# Reshaping an antibody against an archaeal sulfur carrier protein

The surface this antibody covered was built from strands, loops and short helical stretches, with aromatic and aliphatic side chains scattered among charged ones. It belonged to the molybdopterin synthase sulfur carrier subunit from Thermoprotei. All structures and binding effects here were model predictions, and experiments might tell a different story.

Target sequence: MKITILFFATLRDKFGKEKTVKLNRNSTRLIEVISKVDGLKEEIVEGGSIKKMYKILVNGINVEFLDKLDTLVRDGDEICIFPPAGGG

Starting antibody Fv: VH: QVQLPESGPRLVKPSETLSLTCSVSGESIDDRNSYQTWIRQHPGKGLEWIGNIINPRRPQYSPSLKTRLTISIDTSKNQFYLRLNSATAADTAVYYCARGYFRLLLGDGDMEVKEVWGQGTTVTVSS VL: DIVMTQSPLSLPVTPGEPASISCRSSQSKLESDSNVMRDWYLQKPGQSPQLLIYLDLFRASGVPDRFSGSGSGTYFTLKISRVEAEDVGVYYCMQQSEKSHTFGQGTKVEIK

Backbone model:
Amino acid sequence: MKITILFFATLRDKFGKEKTVKLNRNSTRLIEVISKVDGLKEEIVEGGSIKKMYKILVNGINVEFLDKLDTLVRDGDEICIFPPAGGG
Amino acid sequence: QVQLPESGPRLVKPSETLSLTCSVSGESIDDRNSYQTWIRQHPGKGLEWIGNIINPRRPQYSPSLKTRLTISIDTSKNQFYLRLNSATAADTAVYYCARGYFRLLLGDGDMEVKEVWGQGTTVTVSS
Amino acid sequence: DIVMTQSPLSLPVTPGEPASISCRSSQSKLESDSNVMRDWYLQKPGQSPQLLIYLDLFRASGVPDRFSGSGSGTYFTLKISRVEAEDVGVYYCMQQSEKSHTFGQGTKVEIK
């Protein structure tokens, strides 16, 4: 499967505007996709949870409305990651 | 052009079920990047969120309505639905359906957000 | 329960001047650092509501660039750099959270 991640604000400095994650399966959990991008898990995850004030959308839907890091993602899904907004 | 007419009975007796249909035309609702929402507006008041449903069949309900509320979707008919059981006069309102979608503009590192609303339908709960 | 408090509730404006509407969430202490989303809506007279701002800062498709949003902690603001006659109506803030979505009580913007 192929998943596209779009990064916003200060995350672009570390990860660029977008990344493509390829996995040899049809679906997986969001945390597995995050773990495939070097340094990303350390940036946005703490203690098995999304760090406070970070936002993650899967196909435009906040994962807090889904299964958080256990959210199932599939081929062609689009992920947006936003750092804390206080830097505005 | 995308349109979302609401339909259903305009008068509901107390204790009966309030049922509405949102019929979407101009685009398919069989997708993974959209949400379908019900909102109401009481006479002379502001907006109140009722609930939403995202694909595949994950509803989210207002806590105050949750025990009486069902939101469902039928992608083959391109429709989504509101059922509110045990209606009371307090359920008298204008009911709106809405559909939003989100898309990455790949290569640009940007995103598009769009939301379309129905015209609203007045439902009166009265004996 | 979450309460969204808008200020002002009534905003008479002169076309061409700036306008600003504030919204404060009662969830500030517990979820100020949490993953919530904040939106702005406009309901023009006799019309259905329309989305203006998504996620504090993104303008919805077709929304003019005179509209902008900002927010920090429990406090977020809609600004109109130059009000036009077509901008009259009731503006609502909305906070999305895991358990509920909550609208503010509305701000009526009208030409004075």

Heavy-chain residues carry the prefix H:, light-chain residues carry L:, and unprefixed residues belong to the target. Numbering runs sequentially along each chain. At each step, a script made substitutions in the best design so far, called the reference, and the result was compared with it.

## L:D56E

The predicted change in binding for L:D56E was an increase, so it entered the reference. Neither acid at this CDR-L2 position held a steady contact with the target. Elsewhere, the L:D33 backbone gained a hydrogen bond to K55 and L:E98 settled against F65, while H:N33 left N59. Any benefit was probably indirect.

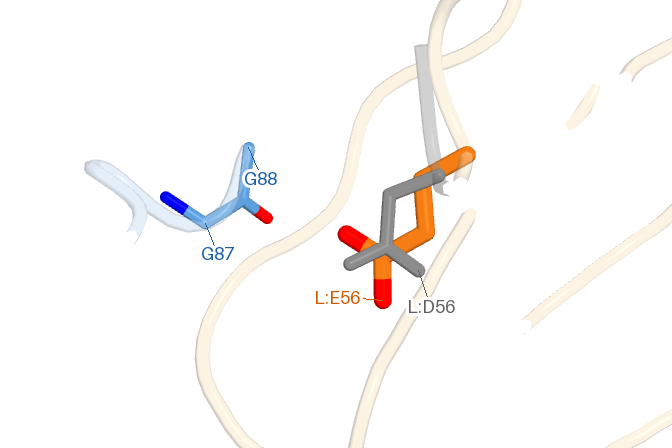
L:D56E near target G87 and G88, with the old side chain in gray, the new one in orange and target residues in blue. Here and below, any dashes link polar atoms that lie close in one sampled model; the text goes by what most predictions agree on, which may be fewer bonds.

## H:L104I

Once H:L104I was made, recognition of the target was predicted to improve, and the substitution was kept. This CDR-H3 leucine had rested against L6 and E78, with a backbone hydrogen bond to E78. Isoleucine preserved all of that and also reached C80. Branching closer to the backbone may have fitted it better to these strands.

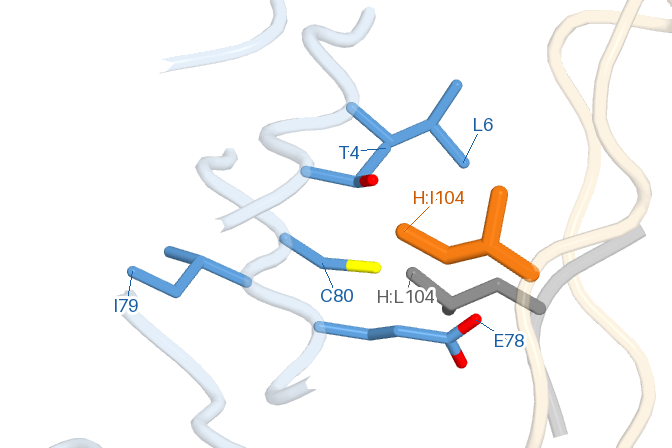
H:L104I with target T4, L6, E78, I79 and C80.

## H:I54E

With H:I54E, the modelled association deteriorated, and the reference stood. Glutamate still touched I61 from CDR-H2, but it put a charge against a hydrophobic side chain, plausibly at the cost of shedding water. H:Y35 also lost I61, H:R32 slipped off R74, and H:R57 replaced H:R58 against L66.

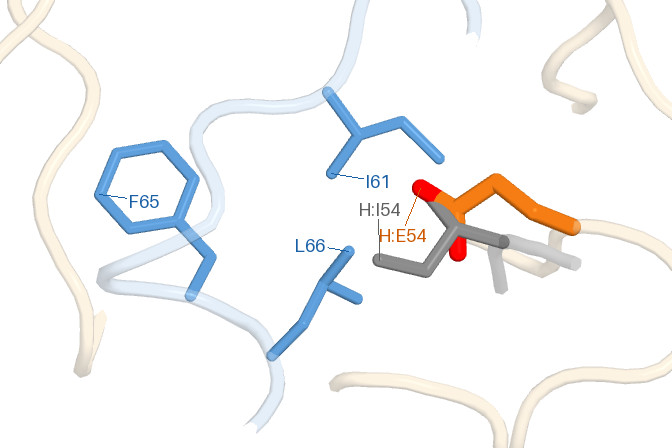
H:I54E with target I61, F65 and L66.

## H:N33K and L:K29P

Per the model, binding moved upward after H:N33K and L:K29P, and both were carried forward. In CDR-H1, asparagine had simply leaned on N59. Lysine kept that contact and stretched further, forming a salt bridge with E78 and a hydrogen bond to the G76 backbone. Position L:29 in CDR-L1 had no lasting target contact before or after. The new lysine offered the more obvious explanation, but the pair was tested together, so neither could take sole credit.

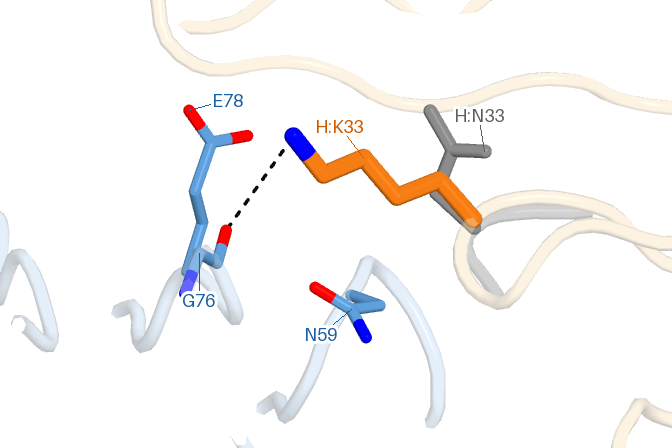
H:N33K with target N59, G76 and E78.

## L:S34V and L:M37P

For L:S34V with L:M37P, the prediction was a large drop in binding, and both were discarded. In CDR-L1, serine had lain against M53 and bonded to N62 through its backbone, whereas valine only grazed M53. Proline traded methionine's contacts with L57 and N62 for one with F65. Despite some gains elsewhere, L:D33 lost its bond to K55 and L:L55 left F82. Both new residues restrict the backbone and may have distorted the loop, though their effects could not be separated.

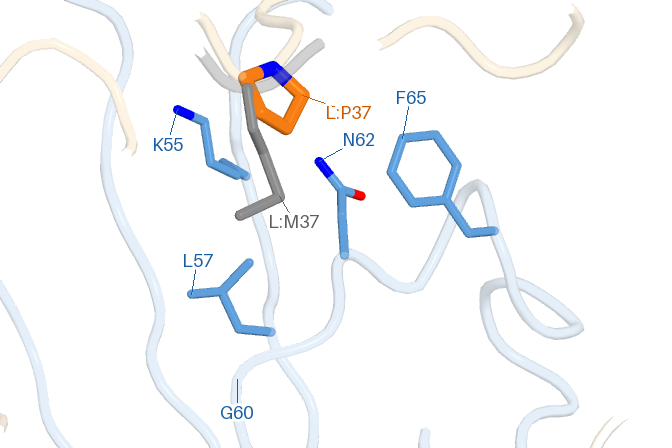
L:M37P with target K55, L57, G60, N62 and F65.

## H:I54Y

Recognition was expected to continue essentially unaltered with H:I54Y, so isoleucine stayed. Tyrosine covered I61 just as isoleucine had. Taken with the glutamate result, this suggested that the site accepted different shapes of largely nonpolar side chain more readily than a negative charge.

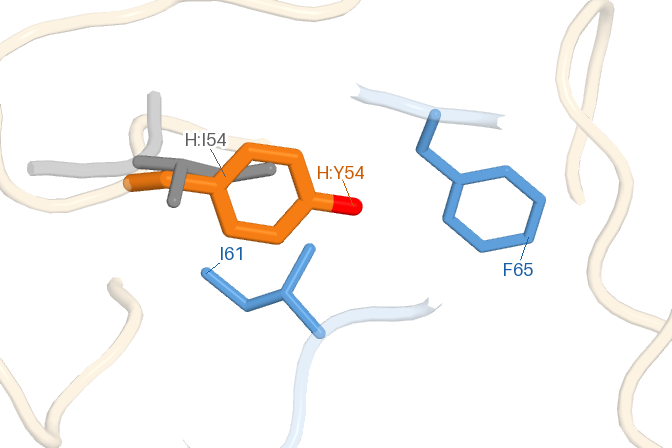
H:I54Y with target I61 and F65.

## H:P59T

With H:P59T, the computed association seemed to hold, and the reference was unchanged. Neither residue engaged the target consistently from this part of CDR-H2, and proline's rigidity appeared dispensable.

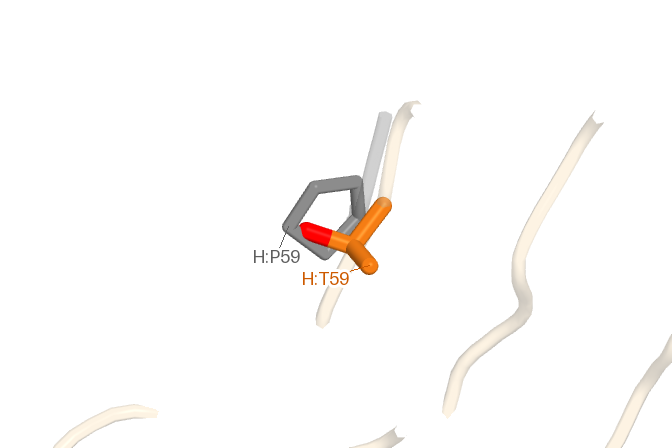
H:P59T, with no target residue close enough to be drawn.

## H:R103K

Modelled binding moved neither up nor down after H:R103K, which was set aside. Both arginine and lysine merely brushed E78 from CDR-H3. The swap preserved the charge and had little contact to disturb.

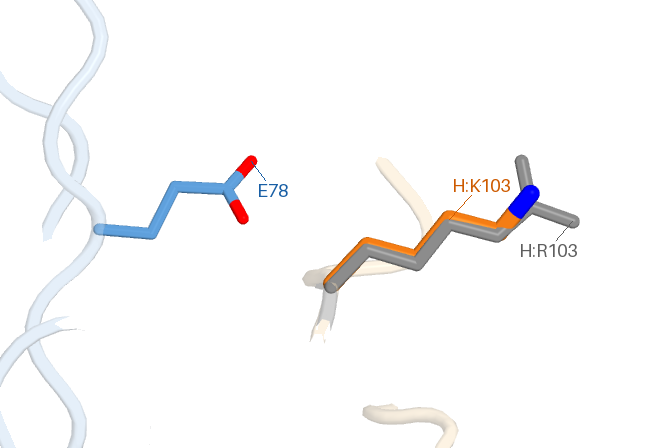
H:R103K with target E78.

## H:K33G

The predicted effect of H:K33G was a steep decrease in binding, so lysine remained. Glycine gave up the salt bridge to E78 and the hydrogen bond to G76, retaining only glancing contact with N59 and I61. The losses spread: H:R32 lost its backbone bond to N59, H:R58 left L66, and H:I104 left C80. This single substitution supported an anchoring role for the lysine, although glycine's flexibility may have added to the damage.

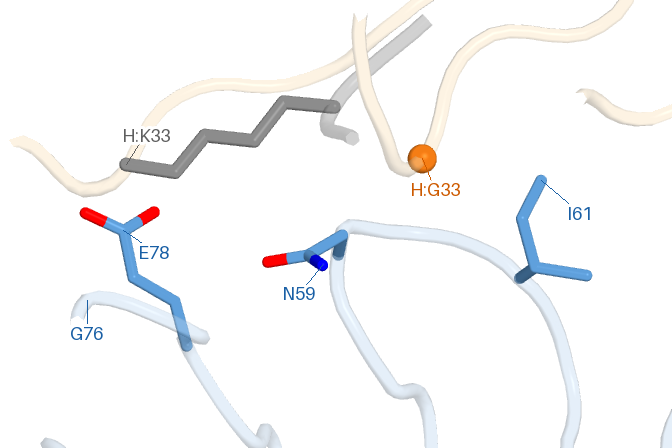
H:K33G with target N59, I61, G76 and E78.

## L:L55I

Making L:L55I left predicted recognition about where it was, and leucine was retained. Either isomer supplied a hydrophobic partner for F82 from CDR-L2. New contacts from L:M37 to K55 and from L:Y54 to the G60 backbone brought no clear advantage.

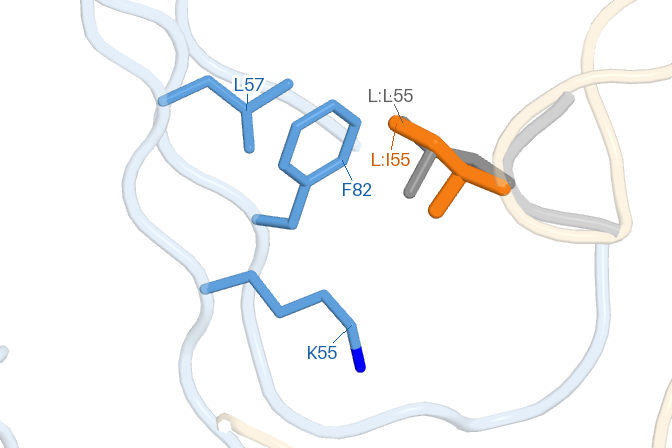
L:L55I with target K55, L57 and F82.

## H:R32Q and L:Q96Y

With H:R32Q and L:Q96Y, the association weakened in the model, and neither was adopted. The CDR-H1 arginine had formed a salt bridge with D77 while lying along R74, despite their like charges. Glutamine kept the backbone bond to N59, but lost R74 and offered D77 only a neutral hydrogen bond. In CDR-L3, tyrosine met F65 as glutamine had. The missing salt bridge was a plausible cause, though the tyrosine could also have contributed.

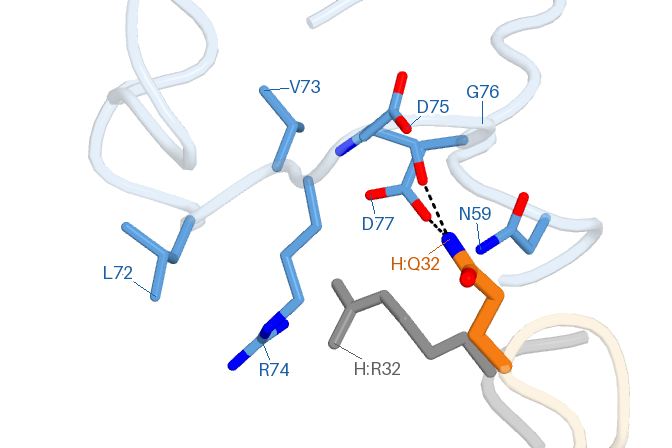
H:R32Q with target N59, R74, D75 and D77.

## L:D33G

Relative to the reference, computed binding stayed level after L:D33G, and it was not taken up. Aspartate had touched M53 and made a backbone hydrogen bond to K55, while glycine held no stable contact. These CDR-L1 interactions apparently contributed little overall.

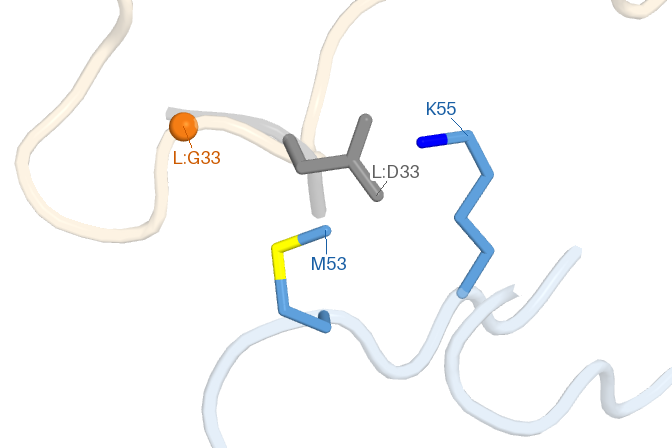
L:D33G with target M53 and K55.

## L:S34A

No appreciable binding change was predicted for L:S34A, so serine stayed. Alanine still sat against M53, and its backbone bonded to K55 instead of N62, while L:D33 drew away from M53. The serine hydroxyl therefore seemed unnecessary.

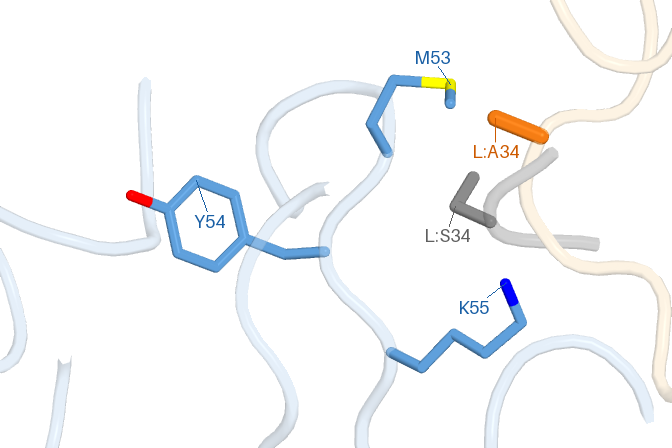
L:S34A with target M53, Y54 and K55.

## L:S97R

With L:S97R in place, recognition was forecast to remain much the same, and the reference stood. Serine had only skimmed F65 from CDR-L3, and arginine did no more. Its added length and charge found no new partner.

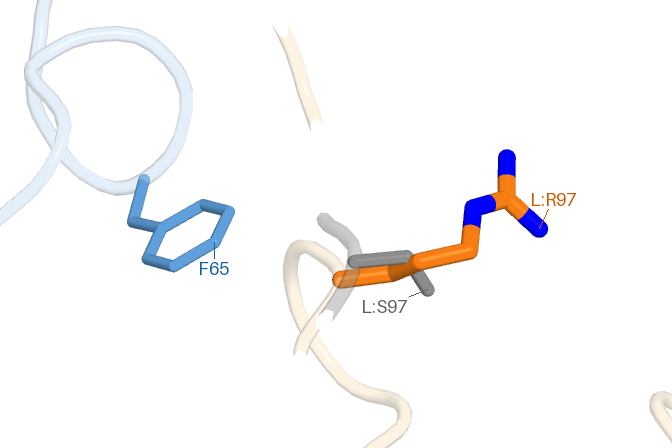
L:S97R with target F65.

## L:M37D

With L:M37D, the modelled association improved, and this design became the reference. Methionine had lain against L57 and N62. Aspartate gave up L57 but formed a salt bridge with K55, hydrogen-bonded to N62 and made contact with F65. L:D33 lost its backbone bond to K55. A short acid apparently complemented the neighboring lysine and asparagine better than methionine had, and it offered polar interactions that the earlier proline could not.

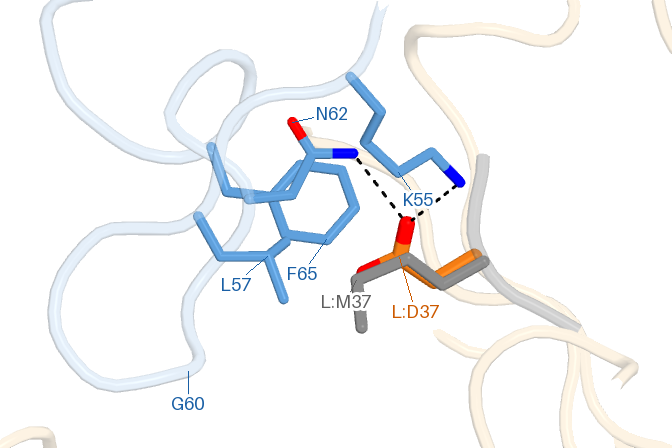
L:M37D with target K55, L57, G60, N62 and F65.

## H:R32K

Per the model, binding moved downward after H:R32K, so arginine was kept. Lysine preserved the salt bridge to D77 and added a hydrogen bond to the D75 backbone. However, the contact with R74 and the backbone bond to N59 disappeared, and H:K33 lost its bond to G76. Positive charge alone was apparently insufficient. Arginine's reach and flat guanidinium group may have mattered too, since neither lysine nor glutamine stayed against R74.

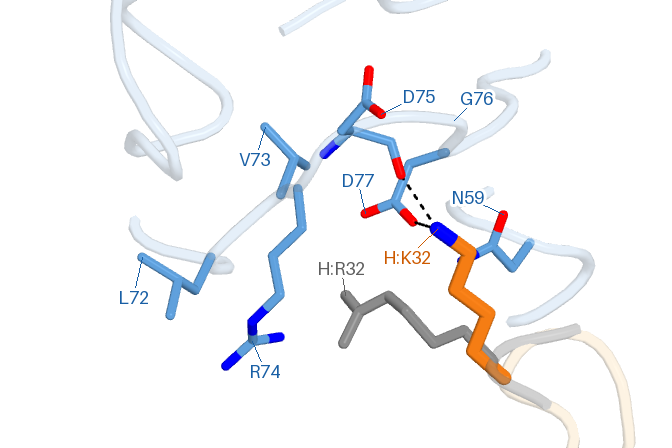
H:R32K with target N59, R74, D75 and D77.

## H:F102P and L:F58I

Predicted binding fell sharply for H:F102P with L:F58I, and both were rejected. In CDR-H3, phenylalanine had spanned N59, G60 and C80, whereas proline reached only G60. In CDR-L2, isoleucine kept F82 but lost F8. H:M111 also left F8, and the contacts of H:R32 with N59 and H:K33 with E78 were disturbed. Fresh contacts with L57 and G60 did not compensate. Removing the aromatic rings probably left the surface poorly covered, but the share of each substitution remained unknown.

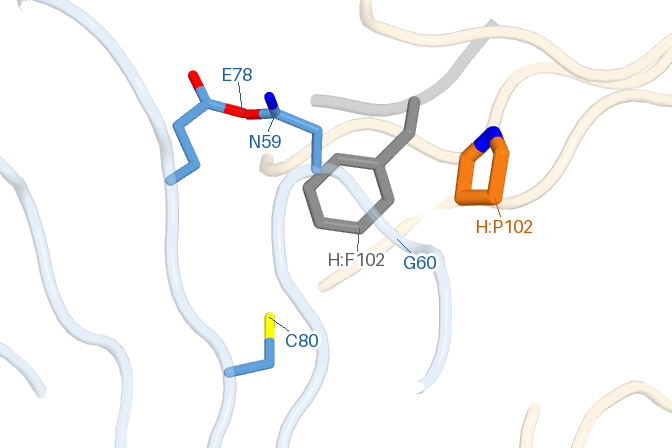
H:F102P with target N59, G60, E78 and C80.

## The resulting design

The best design combined H:N33K, H:L104I, L:K29P, L:M37D and L:D56E. It was predicted to bind far better than the starting antibody, and its interface was modelled with confidence.

Final sequence: VH: QVQLPESGPRLVKPSETLSLTCSVSGESIDDRKSYQTWIRQHPGKGLEWIGNIINPRRPQYSPSLKTRLTISIDTSKNQFYLRLNSATAADTAVYYCARGYFRILLGDGDMEVKEVWGQGTTVTVSS VL: DIVMTQSPLSLPVTPGEPASISCRSSQSPLESDSNVDRDWYLQKPGQSPQLLIYLELFRASGVPDRFSGSGSGTYFTLKISRVEAEDVGVYYCMQQSEKSHTFGQGTKVEIK

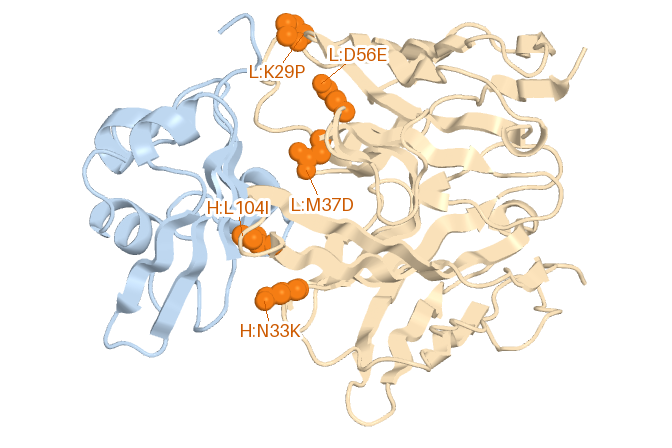
The whole final complex, with the target in pale blue, the binder in pale orange and side chains that differ from the start as orange spheres.

## What this target wanted

The predictions favored charged partners in specific places: arginine at H:32 for D77 and R74, lysine at H:33 for E78 and the G76 backbone, and aspartate at L:37 for K55 and N62. H:R58 also paired with D67, though it was never varied.

Hydrophobic contacts carried much of the remainder. The model preferred isoleucine to leucine at H:104, against L6 and C80, and accepted isoleucine or tyrosine at H:54 against I61. Either leucine or isoleucine served at L:55 beside F82. The rings of H:F102, over N59, G60 and C80, and L:F58, over F8 and F82, looked worth preserving, although they were only tested together.

The predictions argued against an acid at H:54, glycine at H:33, lysine in place of H:R32, and valine at L:34 combined with proline at L:37. The substitutions tried at H:59, H:103, L:33 and L:97 made little difference, while the gain at L:56 suggested that a residue without steady target contact could still matter.